Interviewer: The target is a universal stress protein from a Betaproteobacteria bacterium, and the binder is an antibody Fv made of a VH and a VL chain. Residues are numbered sequentially along each chain shown.
Target: MFKILLATDGSEHGKRTLEKVLELSATMSTPAQVHVLNVQEAPVVYGAAEVYLPYEKAEQLVREAGQKIADDAAAALRNAGLAPVAEVSVGDVAPAIARRARELGCDLIAMGTRGMGAVGNLVLGSAATKVIHLSDIPVMLVH
Starting design: VH: QVQLVESGAEVKKPGSSVKVSCKASGGTFSEMMFSWVRQAPGRGLEWMGRFIVLISKTNYAQNFPGRVTITADKSTSTVYMELRSLTSDDTAVYYCARALGSGYFPVWGQGTMVTVSS VL: AIRMTQSPSTLSASVGDRVTITCRASQTIDDLLAWYQQKPGKAPKLLIYDATSLESGVPSRFSGSGSGTEFTLTISSLQPDDFATYYCQQYYNQLGITFGQGTRLEIK

A model of the two together, with the target as the first chain:
């Protein structure tokens, strides 16, 4: 069975990536197995702020937000005829994506790209660029 | 609680076409997948094809080469199946069905009887 | 195409009986099999999906088992309402969905 890691951040770019994964799976006799992953960066909690928001609680909040993103993407795929698995991770985005795809034995990583505005300039998928460098699994970039 | 309501029975002559409608309610139409399945009188079930609304993708069963067109109208939440070049072998009840997973059917329309006779 | 063969073609049983209907696939379909009940003049009704999962609202006397190429539908205590034709269906090949030929359950 062809296995795809769908890395999504819940954005409109993430929606287009989801649609492309569905298009690819729809060409197969046996649908692709899709593992939906959202990665949240570890929160930063300093000094006095930690008195009333400890790191463990801050991490729990970002994990819950990321799980909702992954669950929403999985629901859309399920309604469209797939049986995805949804997962959240907290950590460094690109290494987490590359590592999880390898652990799961994925055949493809699907993720979006994004542009950066003129000031602060174009960011051509910094996470995507890093995933390409870190992974020997094919990466499908959707813009 | 998705519900599917099909158009009424039709009597057709050989060589003509039929277009059956299936109106969906009770869910998010744009995220649904549909199939058409027919059943000749006293016979089993035969899959005809599917439509994935989110990506506007169709796939057709190989036993209807070039004769079936499945479309949808998002503004009316309606899926259509058109079968061309009818013969008496096409006399059947035509069902639309909402699909989940890779294609099991938890919700069915009531069926549309199409009779092809000269 | 994946052929689905049901047995028996016709089954007669009494109210209260335990009945078993089998479905054989011409190749492995993992657990991607559904069971339907169809009464005369009505659309099919989903009973079981993914070989063993009971659809919401379906009585617990219905159960499914099997994987690979051999599958069974069991009715633990037959009721008068269970008179119907039963179909299995594979969706392992989403581009070539096929049904079994049906099993007609008659109540004595």
């Amino acid at each position: 069975m062809f296995k795809i890691l769908l890395a999504t951040d819940g954005s409109e770019h993430g929606k287009r990536t989801l649609e492309k994964v569905l298009e690819l799976s729809a060409t197969m006799s046996t649908p692709a197995q899709v593992h939906v992953l959202n990665v949240q960066e570890a929160p930063v909690v300093y000094g006095a702020a930690e008195v009333y928001l400890p790191y463990e609680k801050a991490e729990q909040l970002v994990r819950e937000a990321g799980q909702k993103i992954a669950d929403d993407a999985a629901a859309a795929l399920r309604n469209a005829g797939l049986a995805p698995v949804a997962e959240v991770s907290v950590g460094d985005v690109a290494p987490a994506i590359a590592r999880r795809a390898r652990e799961l034995g994925c055949d493809l990583i699907a993720m979006g790209t994004r542009g950066m505005g003129a000031v602060g300039n174009l960011v051509l998928g910094s996470a995507a660029t890093k995933v390409i460098h870190l992974s020997d699994i094919p990466v499908m970039l959707v813009h | 609680q998705v519900q599917l309501v099909e158009s009424g029975a039709e009597v057709k002559k050989p060589g003509s076409s039929v277009k059956v409608s299936c109106k969906a309610s009770g869910g998010t139409f744009s995220e649904m997948m549909f199939s058409w399945v027919r059943q000749a009188p006293g016979r089993g079930l035969e899959w005809m094809g599917r439509f994935i609304v989110l990506i506007s993708k169709t796939n057709y069963a190989q036993n209807f080469p070039g004769r079936v067109t499945i479309t949808a109208d998002k503004s009316t939440s309606t899926v259509y199946m058109e079968l061309r070049s009818l013969t008496s072998d096409d006399t059947a009840v035509y069902y639309c069905a909402r699909a989940l997973g890779s294609g099991y059917f938890p919700v069915w329309g009531q069926g549309t009887m199409v009779t092809v006779s000269s | 195409a994946i052929r689905m063969t049901q047995s028996p073609s016709t089954l007669s049983a009494s109210v209260g009986d335990r009945v078993t209907i089998t479905c054989r696939a011409s190749q492995t379909i993992d657990d991607l099999l559904a069971w339907y009940q169809q009464k005369p003049g009505k659309a099919p009704k989903l009973l079981i999906y993914d070989a063993t999962s009971l659809e919401s609202g379906v009585p617990s006397r219905f159960s499914g088992s099997g994987s690979g190429t051999e599958f069974t539908l069991t009715i633990s205590s037959l009721q008068p309402d269970d008179f119907a034709t039963y179909y299995c269906q594979q969706y392992y090949n989403q581009l070539g969905i096929t049904f079994g030929q049906g099993t007609r359950l008659e109540i004595k």
Both the structures and the verdicts on binding discussed here come from computation; none of them is a measurement.

Interviewer: The first design makes one change to the start, VL Q94→R. What happens?

Designer: The predicted effect is strongly negative, so the start remains the current lead. Q94 sits in CDR-L3, against the target loop that runs from M28 to P31. In the start, its side chain hydrogen-bonds to the backbone of target S25 and M28, its own backbone pairs with that of S29, and it packs against P31. With arginine, the model no longer places this residue with confidence, so there are no new contacts to compare. A likely reason is that a longer, charged side chain does not fit where the neutral amide did.

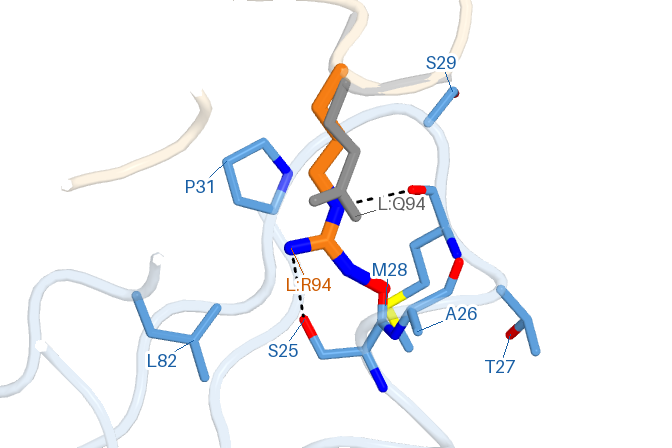
VL Q94→R near target residues S25, M28, S29 and P31, with the old side chain in gray, the new one in orange and the target's residues in blue. Dashes in these pictures mark polar contacts in a single prediction; a bond that most other predictions lack is treated as absent in the text.

Interviewer: The next design changes two neighbors in the same loop, VL N93→R + L95→F. How does it fare against the start?

Designer: Its predicted effect is strongly negative too, and the lead is unchanged. Before the changes, N93 packs against target S29, while L95 lies across M28 and S29. Afterwards neither new residue has a reliable modelled position. Both replacements are bulkier, and R93 also brings a positive charge, so crowding is a reasonable guess. The two changes come together, though, and this design cannot say which one does the harm.

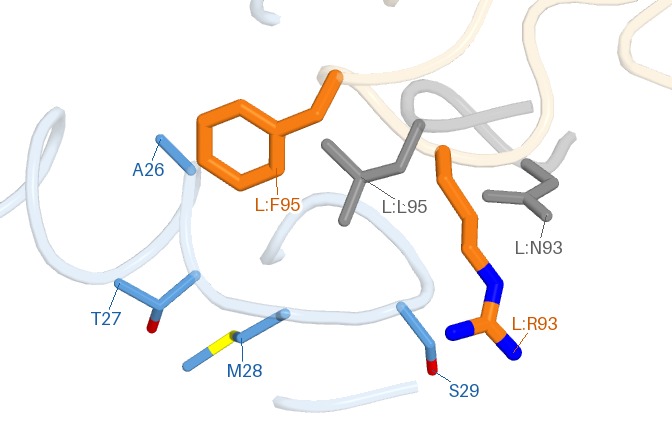
VL N93→R + L95→F beside target residues M28 and S29.

Interviewer: Now to the heavy chain, with VH S102→A in CDR-H3. Does removing the hydroxyl matter?

Designer: The predicted effect is neutral, and the start stays in the lead. S102 packs against target P31, and its backbone hydrogen-bonds with the backbone of G81. A102 keeps both contacts. That fits the chemistry: a backbone hydrogen bond does not depend on the serine hydroxyl, which seems to add little here.

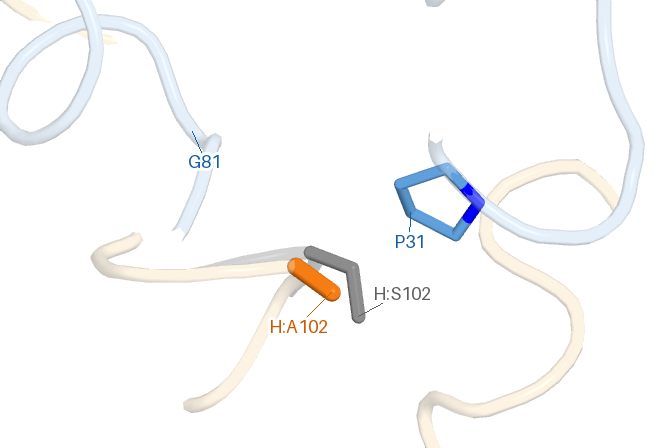
VH S102→A near target residues P31 and G81.

Interviewer: The following design changes CDR-H1, with VH M33→Q. What does the prediction say?

Designer: Here the predicted effect is positive, and this design becomes the current lead. M33 packs against target A80 and G81, where a helix gives way to a loop. Q33 instead uses its side chain to hydrogen-bond to the backbone of A80. The probable advantage is polarity: an amide can satisfy a backbone group that methionine can only lie against.

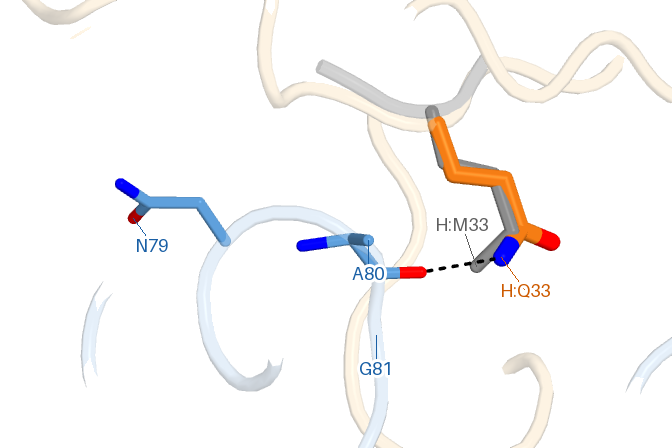
VH M33→Q near target residues N79, A80 and G81.

Interviewer: With Q33 in place, the next change is VH L54→T in CDR-H2. Is the smaller side chain tolerated?

Designer: Not well: the predicted effect is negative, and the lead keeps L54. That leucine packs against E19 and L22 on a target helix. T54 still touches L22 but loses E19. Threonine is smaller and more polar than leucine, so it probably covers less of this partly greasy surface.

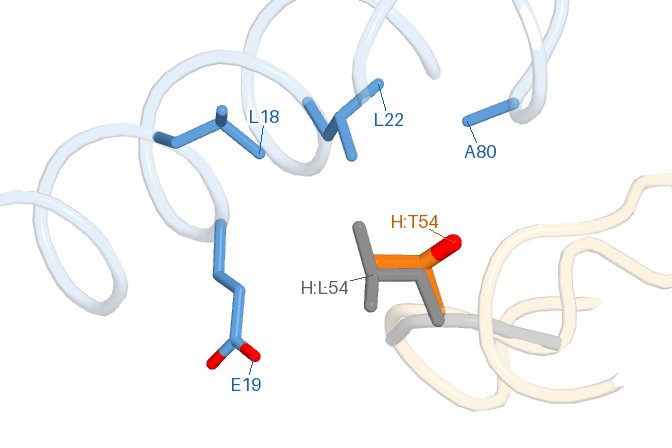
VH L54→T facing target residues E19 and L22.

Interviewer: Back in CDR-H1, a design makes the change VH E31→Q. What does swapping the acid for its amide do?

Designer: The predicted effect is positive, and Q31 joins Q33 in the current lead. The listed contacts are the same before and after: packing on target A76 and N79, a hydrogen bond to N79, and a backbone pairing with A80. So the contacts don't account for the gain. The clearest difference is the lost negative charge, which may have been a cost at this spot.

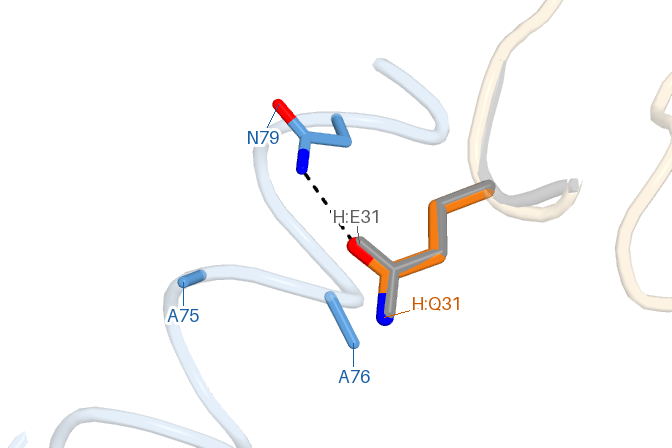
VH E31→Q near target residues A76 and N79.

Interviewer: The next design touches both chains, with VH F105→Y + VL L32→Y. What is the outcome?

Designer: The predicted effect is positive, and both tyrosines are carried forward in the new lead. VH position 105, in CDR-H3, has no steady contact with the target before or after. VL position 32, in CDR-L1, has none as leucine, but as tyrosine it packs against target M1. Elsewhere, the backbone hydrogen bond between VH G101 and target G81 disappears. Tyrosine's larger aromatic ring could explain the new contact with M1, but the changes were not tested apart, so neither can claim the credit.

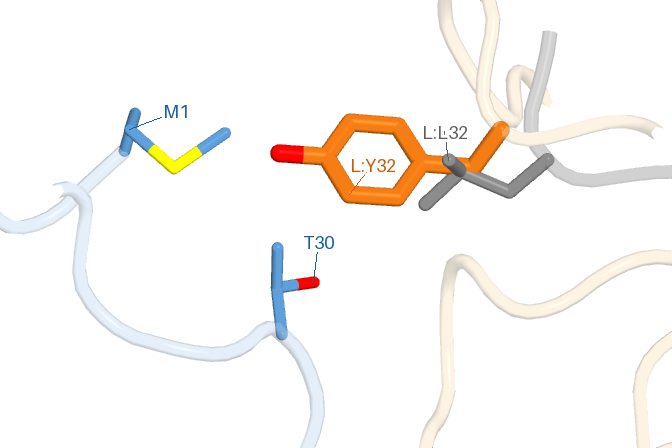
VL L32→Y, one of the paired changes, near target residues M1 and T30.

Interviewer: Then comes another pair, VH Q33→A + G101→Y. How does it compare with the current lead?

Designer: The predicted effect is strongly negative, so Q33 and G101 stay. A33 loses the side-chain hydrogen bond to the backbone of A80, though it still packs there and its backbone now pairs with N79. In CDR-H3, G101 only grazes the target's G81, L82 and A83, whereas Y101 packs on R78 and A83 and forms a backbone bond with G81. VL Y92 also stops packing on T30. Losing the Q33 amide may contribute, but the contacts gained and lost do not explain so large a drop, and the pair leaves the blame unassigned.

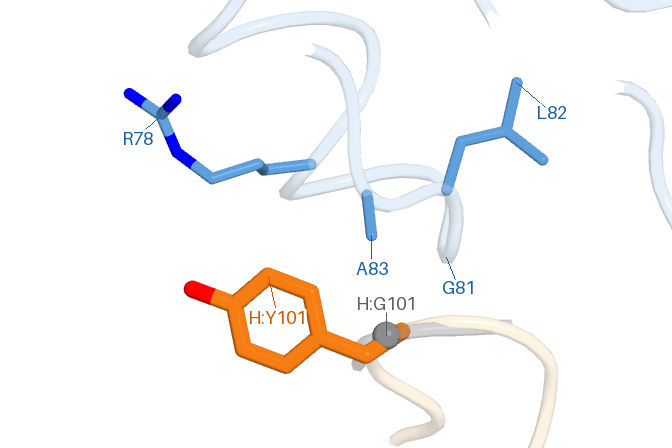
VH G101→Y, one of the paired changes, near target residues R78, G81 and A83.

Interviewer: Another two-chain design follows, VH I52→E + VL Y92→F. What does it do?

Designer: The predicted effect is strongly negative again, and the lead does not move. I52, in CDR-H2, packs against target L22. Y92, in CDR-L3, packs on T30 and hydrogen-bonds to it through its own backbone. The model gives no trustworthy placement for either replacement. Setting a charged glutamate against greasy L22 is a plausible problem, but the design does not separate it from the loss of the tyrosine hydroxyl.

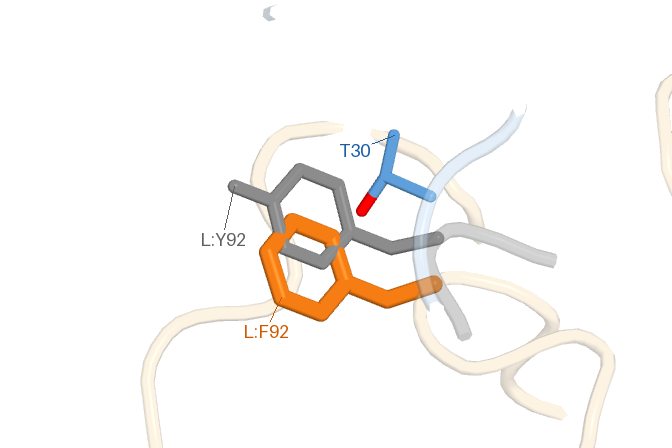
VL Y92→F, one of the paired changes, near target residue T30.

Interviewer: VL Q94→R returns, this time on the improved lead. Does the new background change the answer?

Designer: No, the predicted effect is still strongly negative, and Q94 stays. This time the arginine can be placed, which makes the comparison more informative. R94 keeps its backbone pairing with target S29 and its packing on P31. What goes missing is the side-chain hydrogen bonding to the backbone of S25 and M28, along with both of Y92's contacts with T30. Arginine's size and charge appear to be a poor substitute for the glutamine amide.

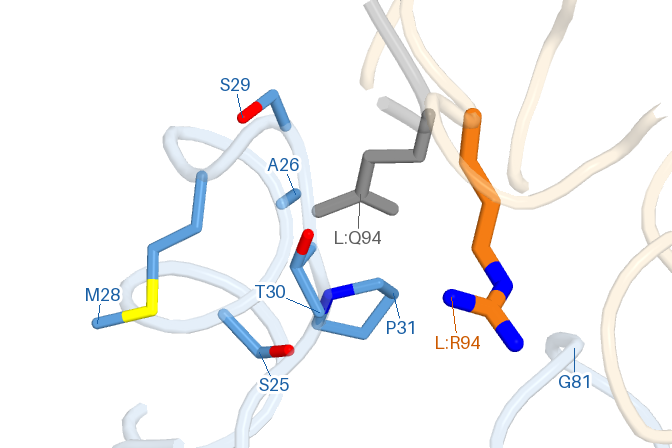
VL Q94→R in the improved background, near target residues S25, M28, S29, T30 and P31.

Interviewer: Position 31 also comes up again, with VH Q31→R. What does a positive charge do there?

Designer: The predicted effect is negative, and the lead holds on to Q31. R31 still packs against target A76, but it loses its packing and hydrogen bond with N79, as well as the backbone pairing with A80. Glutamate was also predicted to be weaker than glutamine here, so a neutral amide seems to suit the site better than either charge.

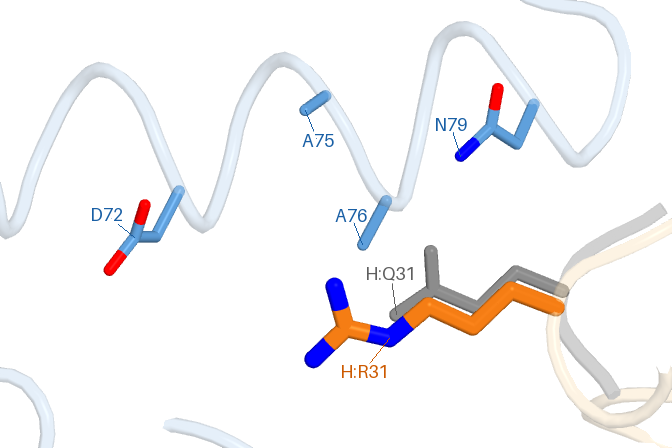
VH Q31→R near target residues A76 and N79.

Interviewer: The next design pairs VH I52→F + G103→R. How does that turn out?

Designer: The predicted effect is strongly negative, and both original residues remain. I52 packs on target L22, while G103, in CDR-H3, lies close to G81 with hardly any contact. Neither F52 nor R103 gets a dependable position in the model. Both side chains are much larger than the ones they replace, so a poor fit is possible at either site, and the pair does not show which matters more.

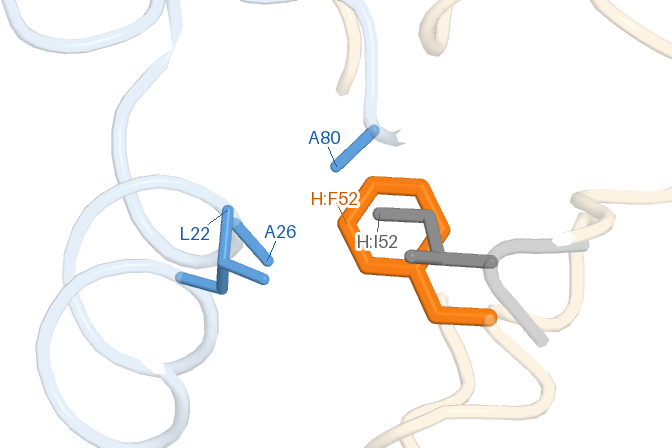
VH I52→F, one of the paired changes, near target residue L22.

Interviewer: Position 103 now changes alone, VH G103→L. What does leucine do?

Designer: The predicted effect is positive, and L103 enters the current lead. Where glycine offers almost nothing, leucine packs against target P31. VH K57 also picks up packing on A26, while VL Y92 gives up its packing on T30. Two nonpolar side chains meeting, L103 and P31, is the simplest explanation for the gain.

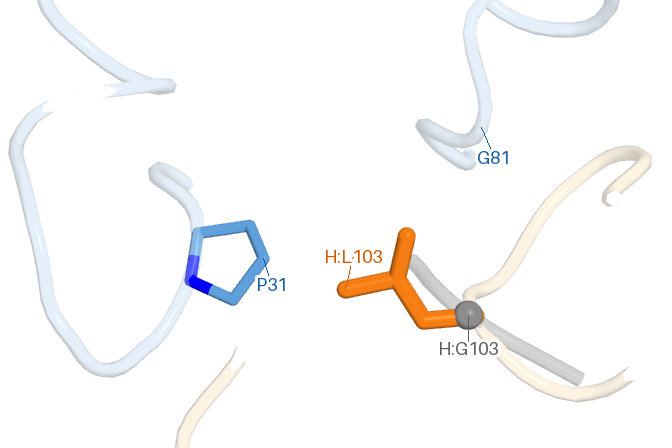
VH G103→L near target residues P31 and G81.

Interviewer: And the light-chain change VL N93→S?

Designer: The predicted effect is neutral, and the lead keeps N93. S93 has only a faint contact with target S29. The model also loses K57's packing on A26 and L95's packing on M28 and S29. Those losses would suggest a weaker design, yet the prediction does not show one, and the contacts don't resolve the mismatch. At least the smaller polar residue seems acceptable.

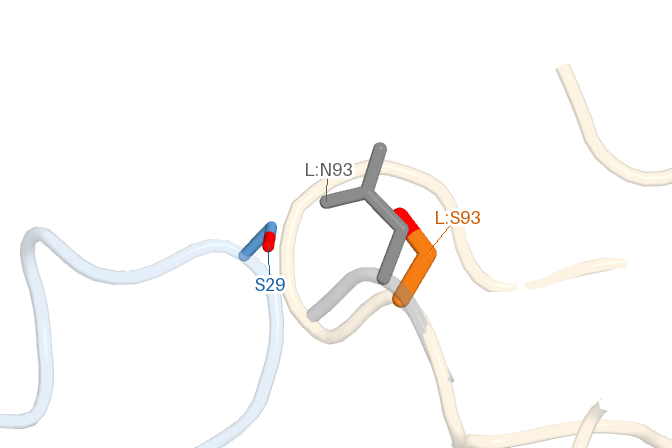
VL N93→S near target residue S29.

Interviewer: Which design leads overall?

Designer: The one carrying VH E31→Q + M33→Q + G103→L + F105→Y and VL L32→Y. Against the start, its predicted effect is strongly positive.
Final design: VH: QVQLVESGAEVKKPGSSVKVSCKASGGTFSQMQFSWVRQAPGRGLEWMGRFIVLISKTNYAQNFPGRVTITADKSTSTVYMELRSLTSDDTAVYYCARALGSLYYPVWGQGTMVTVSS VL: AIRMTQSPSTLSASVGDRVTITCRASQTIDDYLAWYQQKPGKAPKLLIYDATSLESGVPSRFSGSGSGTEFTLTISSLQPDDFATYYCQQYYNQLGITFGQGTRLEIK

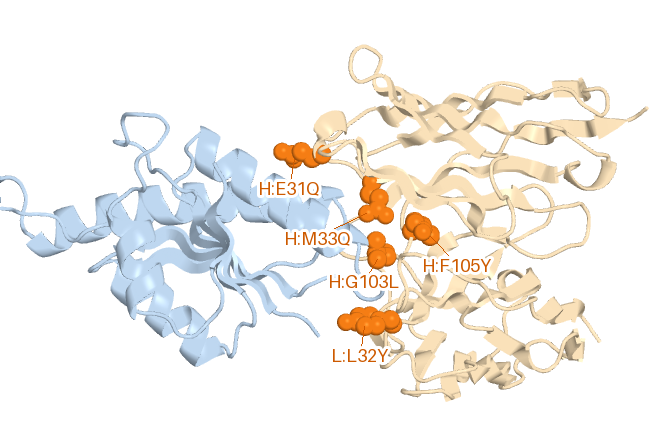
The whole final complex, with the target in pale blue, the binder in pale orange and the side chains that differ from the start as orange spheres.

Interviewer: What, then, does this target want from a binder?

Designer: The predictions favor neutral amides where the binder meets exposed backbone. VL Q94 is the firmest case: its side chain reaches the backbone of target S25 and M28, and arginine is strongly unfavorable in both backgrounds. VH 31, beside N79, favors glutamine over either glutamate or arginine. VH 33 favors glutamine over methionine; alanine was tried there only alongside another change.

Against the helix bearing E19 and L22, they favor a greasy side chain at VH 54, where leucine beats threonine. Isoleucine at VH 52 also looks worth keeping, but glutamate and phenylalanine there were each tested with a second change. Near P31, leucine at VH 103 is favored over glycine, while arginine there remains unresolved for the same reason. VH 102 tolerates serine or alanine, since its main tie is through the backbone.

On the light chain, serine is acceptable at VL 93, and tyrosine at VL 32 is promising, though its benefit is not separated from that of VH Y105. The main thing to avoid is placing charge or bulk where a neutral, well-fitted side chain already makes the contact.